Q: What surface of the ABM domain-containing protein does this antibody Fv cover?

Target sequence: MAVFMQIRLPVTTRQYDTLIARMRSEGPDFYKGRLANIVVHDPGGGVLITDLWESEADQAAFLRRMLPIAAELGLPSPANPPTIAEAHTYWLPQAG

Starting Fv: VH: EVQLQESGTELVKPGASVKISCKASGYTFTDYFMHWVKQRPEQGLEWIGYIYSEFGIIKYNEKFKVKATLTADQSSSTAYMQLNSLTSEDSAVYFCKRQLPFGIALDYWGQGTTLTVSS VL: DIELTQSPSSLSASLGGKVTITCKASQDISEYLGWYQHKPGKGPRLLIHYTSKLVPGIPSRFRGSGSGRDYSFSISNLEGGDIATYYCLQNYHGFTFGGGTKLEIK

Predicted complex (target, then binder):
Amino acid sequence: MAVFMQIRLPVTTRQYDTLIARMRSEGPDFYKGRLANIVVHDPGGGVLITDLWESEADQAAFLRRMLPIAAELGLPSPANPPTIAEAHTYWLPQAG
Amino acid sequence: EVQLQESGTELVKPGASVKISCKASGYTFTDYFMHWVKQRPEQGLEWIGYIYSEFGIIKYNEKFKVKATLTADQSSSTAYMQLNSLTSEDSAVYFCKRQLPFGIALDYWGQGTTLTVSS
Amino acid sequence: DIELTQSPSSLSASLGGKVTITCKASQDISEYLGWYQHKPGKGPRLLIHYTSKLVPGIPSRFRGSGSGRDYSFSISNLEGGDIATYYCLQNYHGFTFGGGTKLEIK
């Protein structure tokens, strides 16, 4: 069902924005199945990224598109693997 | 220790094909991208493409999309590049180079394969 | 495709001196530009990435700067071991190398 993902990336928000801009150039469906995306400045440096996905398959498809772009941009390695878990519950207000 | 061992020097005739290998050791082959780079003394360096076998991802520089075919054999930890319809313009040194999905500190290059295409 | 115009194509300098190499991109590449050193018989070695970030183990006498389309690279206190060909590389969209600069030390 829905999948929670959270990762700390040691990148600036400018580097993060470039990654997203490059992914967006791949077409409108690069975020298919992404219910929520929250990116904050991590107090220890870098960014903390939190995503909620409709399915594991949607998250995996995003990863397949993201990894080549991150590699091209030479983004630094995260210190820890992402936290990935099935969402027990979530609530999102209606958009708009 | 990380090593990338490329196939040896190749002398081939125009119109033929050649398959260059890059055997990796000292790391988990499927965790890394493998790049190929062409070097000619007067034209410098050109990026050919990369393969990431974990997800079956292959990307080519458009200039090389017809010329080159990238494959990998996970069981032998070997990346391959096949070059087709060889001409004198394909005479060059070809490097393999590994890359993490993130990070740059462990960037390793093969020793280079010299390809000579002559009649 | 993003093109890089690297200048000069060759340089001659003295031991202990300083050299500067420039690289101009055909479009804004947002500082996604690196510098490689290439010696005959070896694979290229990355010196600098993201315009100014030294790769671990690379001496601080190698420096990079720039923004937008205009980038530069310098080597101070030249040593005999610096004899090589140097290339800029953009990695904003795909990969493009500059034409290279051959450095000789007299």
């Amino acid at each position: 069902m829905a999948v929670f993902m959270q990762i700390r990336l040691p990148v600036t928000t400018r580097q993060y924005d470039t990654l997203i801009a490059r992914m967006r150039s791949e077409g409108p469906d690069f975020y298919k199945g992404r219910l929520a995306n929250i990116v904050v400045h991590d107090p220890g440096g870098g960014v903390l990224i939190t995503d909620l996905w409709e399915s594991e398959a949607d998250q995996a498809a995003f990863l397949r598109r993201m990894l080549p772009i991150a590699a091209e941009l030479g983004l630094p390695s995260p210190a820890n693997p992402p936290t990935i878990a099935e969402a027990h519950t979530y609530w999102l207000p209606q958009a708009g | 220790e990380v090593q990338l061992q490329e196939s040896g020097t190749e002398l081939v005739k125009p119109g033929a094909s050649v398959k260059i290998s890059c055997k990796a050791s000292g790391y988990t082959f499927t965790d890394y991208f493998m790049h190929w780079v062409k070097q000619r003394p007067e034209q410098g360096l050109e990026w050919i493409g990369y393969i990431y076998s974990e997800f079956g991802i292959i990307k080519y520089n458009e200039k090389f999309k017809v010329k080159a075919t990238l494959t990998a054999d996970q069981s032998s930890s070997t990346a391959y590049m096949q070059l087709n319809s060889l001409t004198s313009e394909d005479s060059a040194v070809y490097f393999c180079k590994r890359q993490l999905p993130f990070g740059i500190a462990l960037d390793y290059w093969g020793q280079g394969t010299t390809l000579t295409v002559s009649s | 495709d993003i093109e890089l115009t690297q200048s000069p194509s060759s340089l001659s300098a003295s031991l202990g001196g300083k050299v500067t190499i420039t690289c101009k991109a055909s479009q804004d590449i947002s500082e996604y530009l690196g510098w490689y050193q290439h010696k005959p018989g070896k694979g290229p070695r990355l010196l600098i990435h993201y315009t100014s970030k030294l790769v671990p183990g690379i001496p601080s006498r190698f420096r990079g700067s720039g923004s937008g389309r205009d980038y530069s690279f310098s080597i101070s206190n030249l040593e005999g071991g610096d004899i090589a060909t140097y290339y800029c590389l953009q990695n904003y969209h795909g990969f493009t190398f500059g034409g290279g600069t051959k450095l000789e030390i007299k």

A: It covers two helical stretches, R14 to R22 and L63 to L73, and the loop from G74 to P78. The heavy chain (HC) lies over the second helix and the loop, while the light chain (LC) spans the first helix and the end of the second. Antibody residues carry HC or LC here, target residues have no prefix, and numbering is sequential along each chain. All structures and binding changes are computational predictions, not observations.

Q: What happens with HC I104L and LC Y92L?

A: Computed binding goes up, and this mutant becomes the reference, the design that further changes build on and are compared with. HC L104 rests against G74, which the isoleucine only grazes. LC L92 gives up the tyrosine's contact with T18 but keeps its backbone hydrogen bond to R22. Nearby, LC H93 loses its hydrogen bond and packing with R22, and LC G94 its backbone bond to E72. The leucines may fit better, but this pair does not show which one matters.

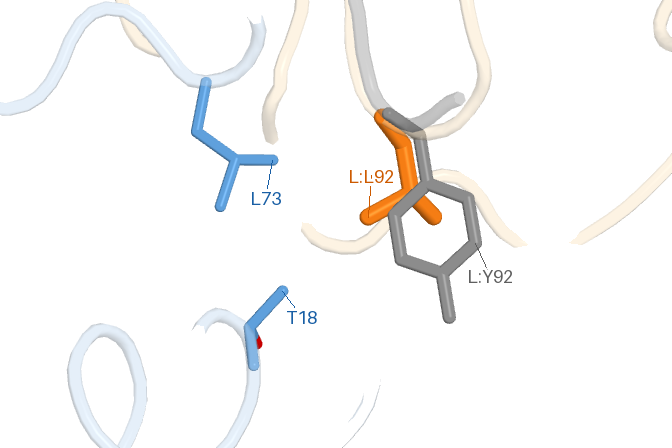
LC Y92L beside T18 and L73, with the old side chain gray, the new one orange and target residues blue. These views use one predicted model apiece and draw its polar contacts as dashes; the discussion ignores those that don't recur across predictions.

Q: What about HC L100A?

A: Computed binding goes up again, and the alanine joins the reference. Both side chains only brush A71, so the contacts do not explain the gain. A smaller residue might let the CDR-H3 loop settle more easily.

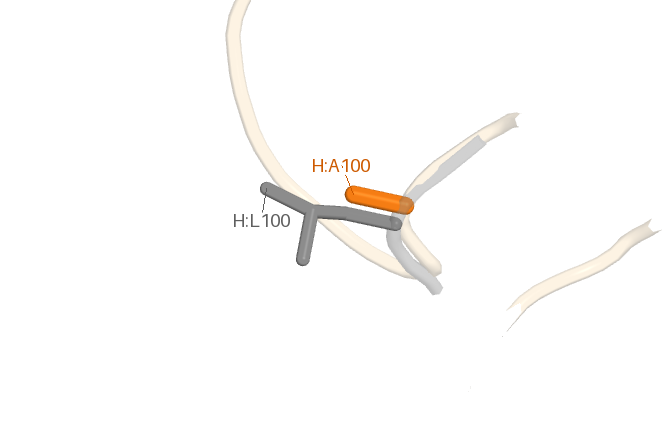
HC L100A, with no target residue close enough to draw.

Q: How does LC F95E fare?

A: Computed binding goes down sharply. In the reference, the LC F95 ring lies against E72, but the mutant has no reliable placement on the target. Putting a carboxylate beside another carboxylate probably trades packing for repulsion.

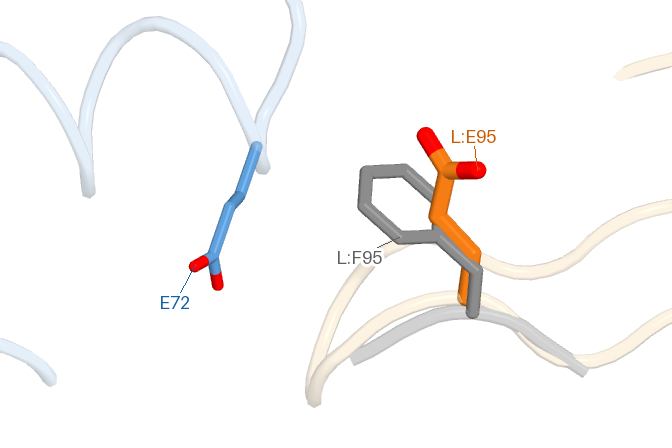
LC F95E near E72, overlaid on the reference pose.

Q: And HC F55L with LC L92I and LC F95Y?

A: Computed binding goes down a long way. The reference has HC F55 against R64 and L67, the LC L92 backbone bonded to R22, and LC F95 against E72. No dependable complex emerges for the mutant, so the lost ring, shifted branch point and added hydroxyl cannot be judged separately.

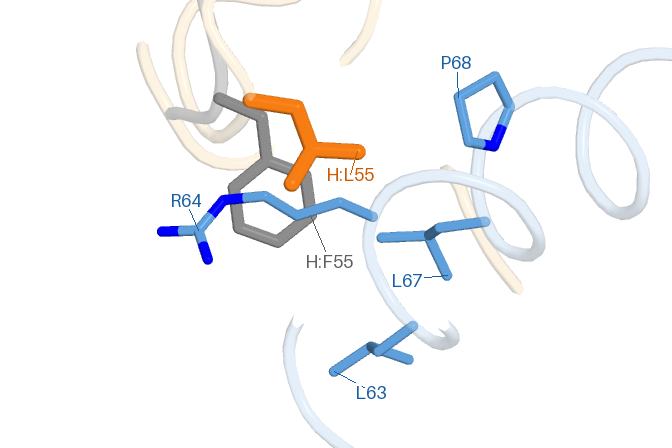
HC F55L overlaid on the reference pose, with L63, R64, L67 and P68.

Q: What does LC H93K do?

A: Computed binding stays about level, and the reference keeps histidine. Either residue only skims R22, which may be why a positive charge near that arginine has no clear cost.

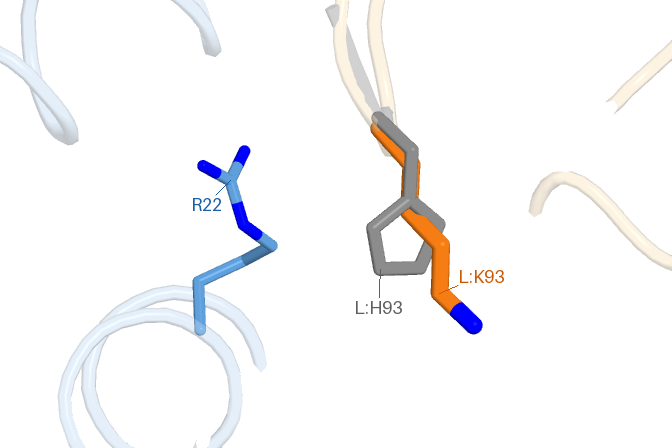
LC H93K beside R22.

Q: What comes of HC F33R, LC Y50Q and LC N91Q together?

A: Computed binding goes down steeply. In the reference, HC F33 covers P68 and A71, LC Y50 meets Q15, and LC N91 hydrogen bonds to the backbone of E72 and L73. The mutant's position is too uncertain to assign new contacts. Arginine may suit the nonpolar patch poorly, and glutamine may be too long for those backbone bonds, but no change is isolated.

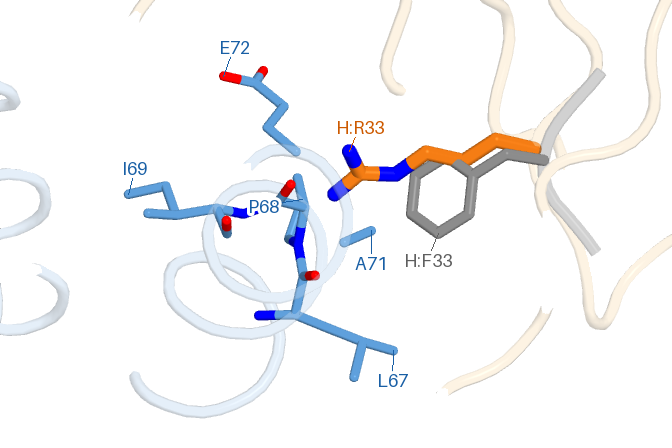
HC F33R overlaid on the reference pose, with L67, P68, I69, A71 and E72.

Q: How about LC Y32Q with LC F95W?

A: Computed binding goes down. LC Q32 keeps the tyrosine's contact with L73 and adds a hydrogen bond to its backbone, but loses T18. LC W95 bonds to the E72 backbone in place of the phenylalanine's packing. The new hydrogen bonds apparently fail to repay the lost ring contacts, though either change could be responsible.

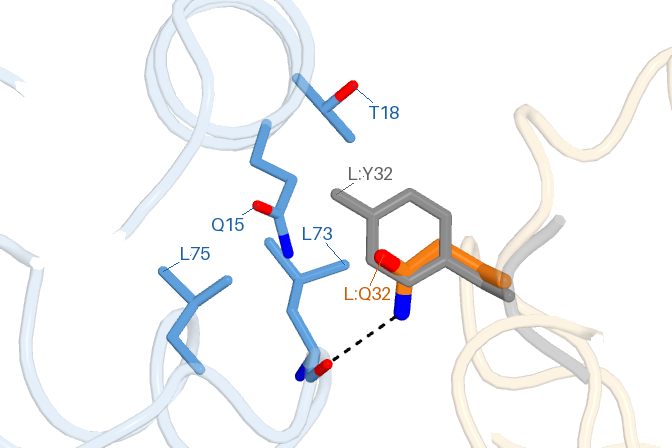
LC Y32Q among Q15, T18, L73 and L75.

Q: What is the result of LC H93Y?

A: Computed binding goes down heavily. The histidine hardly reaches R22, and the mutant yields no trustworthy bound structure, so the contacts offer little explanation. Since flexible lysine is tolerated here, the larger rigid ring may be hard to accommodate.

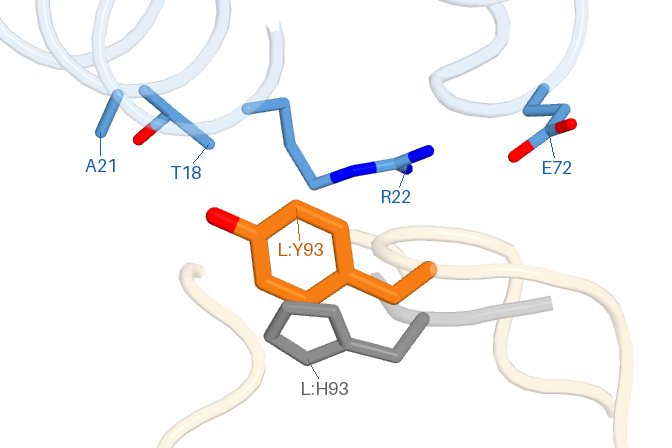
LC H93Y overlaid on the reference pose, near T18, A21, R22 and E72.

Q: And HC F55L paired with HC G56D?

A: Computed binding is essentially unchanged, so neither is kept. HC L55 makes a backbone hydrogen bond to R64 instead of the ring's packing against R64 and L67. HC position 56 has no lasting target contact as glycine or aspartate. The ring seems dispensable, at least in this pairing.

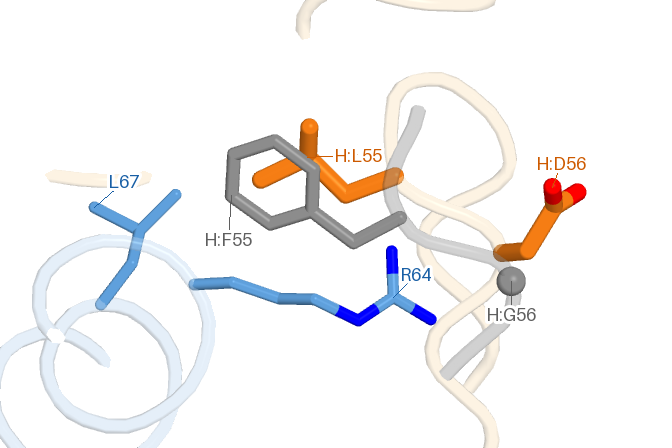
HC F55L and HC G56D, with R64 and L67.

Q: What follows from HC G103I, LC S30V and LC N91D?

A: Computed binding goes down by a wide margin. In the reference, HC G103 bonds backbone to backbone with L75, LC S30 grazes R14, and LC N91 bonds to the backbone of E72 and L73. The mutant cannot be placed with confidence. Isoleucine may crowd the glycine's close approach, and charged aspartate cannot donate hydrogen bonds as asparagine does, but neither explanation is tested alone.

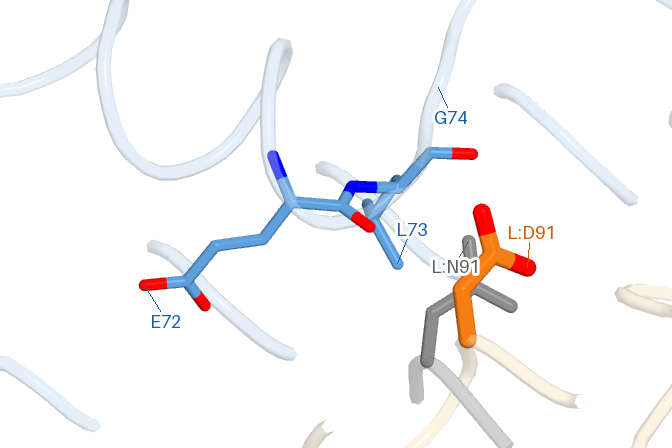
LC N91D with E72, L73 and G74.

Q: What do LC E31D and LC L33F do?

A: Computed binding holds roughly steady, and the reference stands. The shorter LC D31 still forms the salt bridge to R14, suggesting that either acid can reach it. LC position 33 makes no consistent target contact before or after.

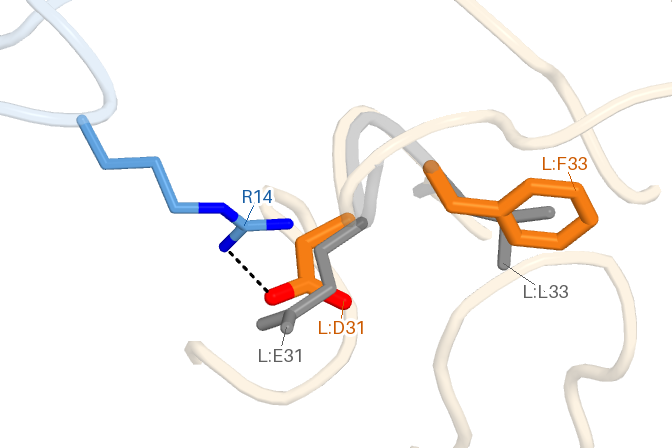
LC E31D and LC L33F, with R14.

Q: How does the combination of HC F55L, LC Y32F and LC H93K compare?

A: Computed binding is about the same, and none is carried forward. HC L55 keeps R64 but loses L67, while LC F32 adds Q15 to the tyrosine's contacts with T18 and L73. LC K93, like histidine, stays at the fringe of R22. The effects could all be small, or could cancel.

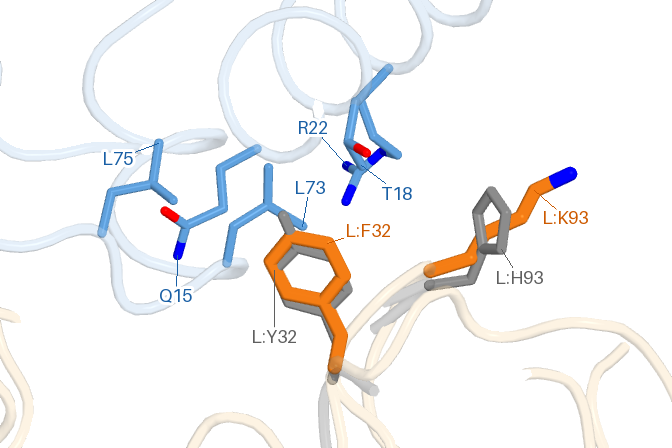
LC Y32F and LC H93K, with Q15, T18, R22, L73 and L75.

Q: What about HC L106Q with LC E31D and LC Y32F?

A: Computed binding goes up, and all three enter the reference. LC D31 preserves the R14 salt bridge, and LC F32, lacking the hydroxyl, again adds Q15 to T18 and L73. HC position 106 has no stable target contact in either form. Both LC changes also occur in neutral mutants, so an indirect effect of HC Q106 on its loop is plausible, as is an effect of the combination.

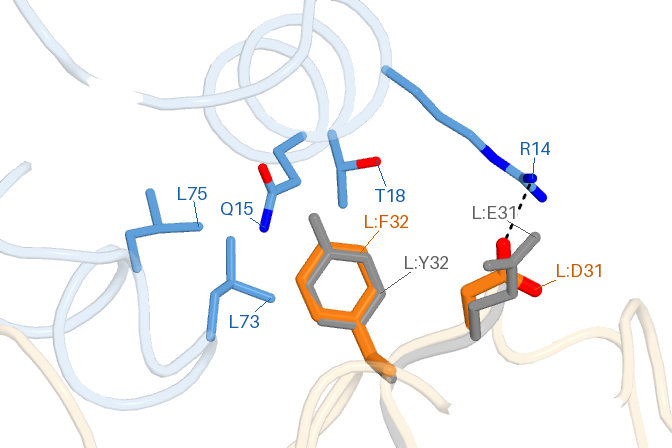
LC Y32F and LC E31D, with R14, Q15, T18, L73 and L75.

Q: What happens with the reversions HC L104I and LC F32Y?

A: Computed binding hardly moves, so the reference keeps HC L104 and LC F32. Contact with G74 thins and the LC position 32 ring loses Q15, while elsewhere HC Y50 gains packing against P68 and HC K59 a salt bridge to E26. These gains may offset the losses, or neither reversion may matter much.

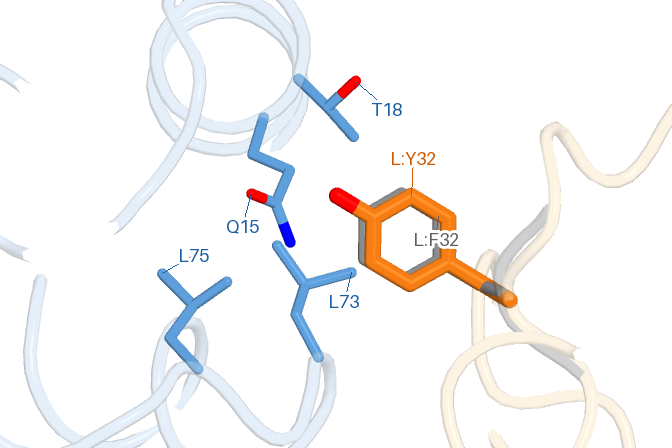
LC F32Y among Q15, T18, L73 and L75.

Q: And the reversion LC L92Y?

A: Computed binding goes down sharply. Tyrosine regains T18 and keeps the backbone bond to R22, so the contacts do not account for the drop. This single change does show that the predictions prefer leucine here, and suggests that LC Y92L contributes to the first mutant's gain.

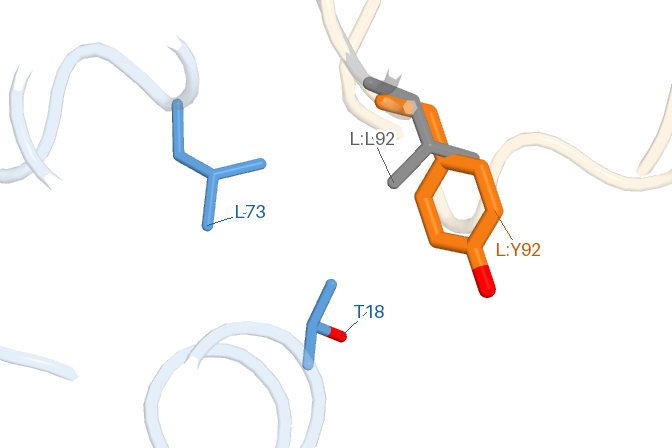
LC L92Y beside T18 and L73.

Q: Which design comes out best overall?

A: The one carrying HC L100A, HC I104L, HC L106Q, LC E31D, LC Y32F and LC Y92L. Its computed binding is far above that of the starting Fv, and its interface is predicted with confidence.

Its sequence: VH: EVQLQESGTELVKPGASVKISCKASGYTFTDYFMHWVKQRPEQGLEWIGYIYSEFGIIKYNEKFKVKATLTADQSSSTAYMQLNSLTSEDSAVYFCKRQAPFGLAQDYWGQGTTLTVSS VL: DIELTQSPSSLSASLGGKVTITCKASQDISDFLGWYQHKPGKGPRLLIHYTSKLVPGIPSRFRGSGSGRDYSFSISNLEGGDIATYYCLQNLHGFTFGGGTKLEIK

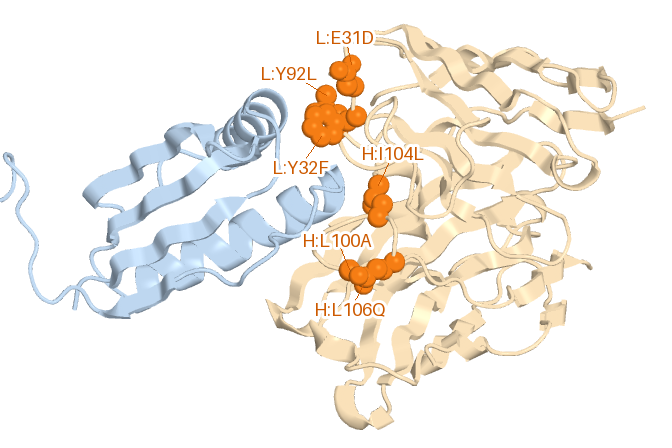
The whole final complex, with the target pale blue, the binder pale orange and side chains that differ from the start as orange spheres.

Q: What does this target want from a binder?

A: The predictions favor nonpolar cover over the second helix and the loop, with HC F33 on P68 and A71, and HC F102, which is never varied, across L67, A70 and L75 to P78. E72 sits among a hydrogen bond from HC Y50, a salt bridge from HC K59 and the ring of LC F95. Glycine at HC 103 and asparagine at LC 91 hold the target's backbone, though both are changed only alongside other residues.

Along the first helix, the favored pattern is an acid at LC 31 for R14, phenylalanine or tyrosine at LC 32, and leucine at LC 92. At the edge of the interface, alanine is preferred to leucine at HC 100.

The predictions argue against an acid at LC 95 and tyrosine at LC 92 or LC 93. They also favor leaving LC F95 alone, since computed binding goes down in every mutant that replaces it.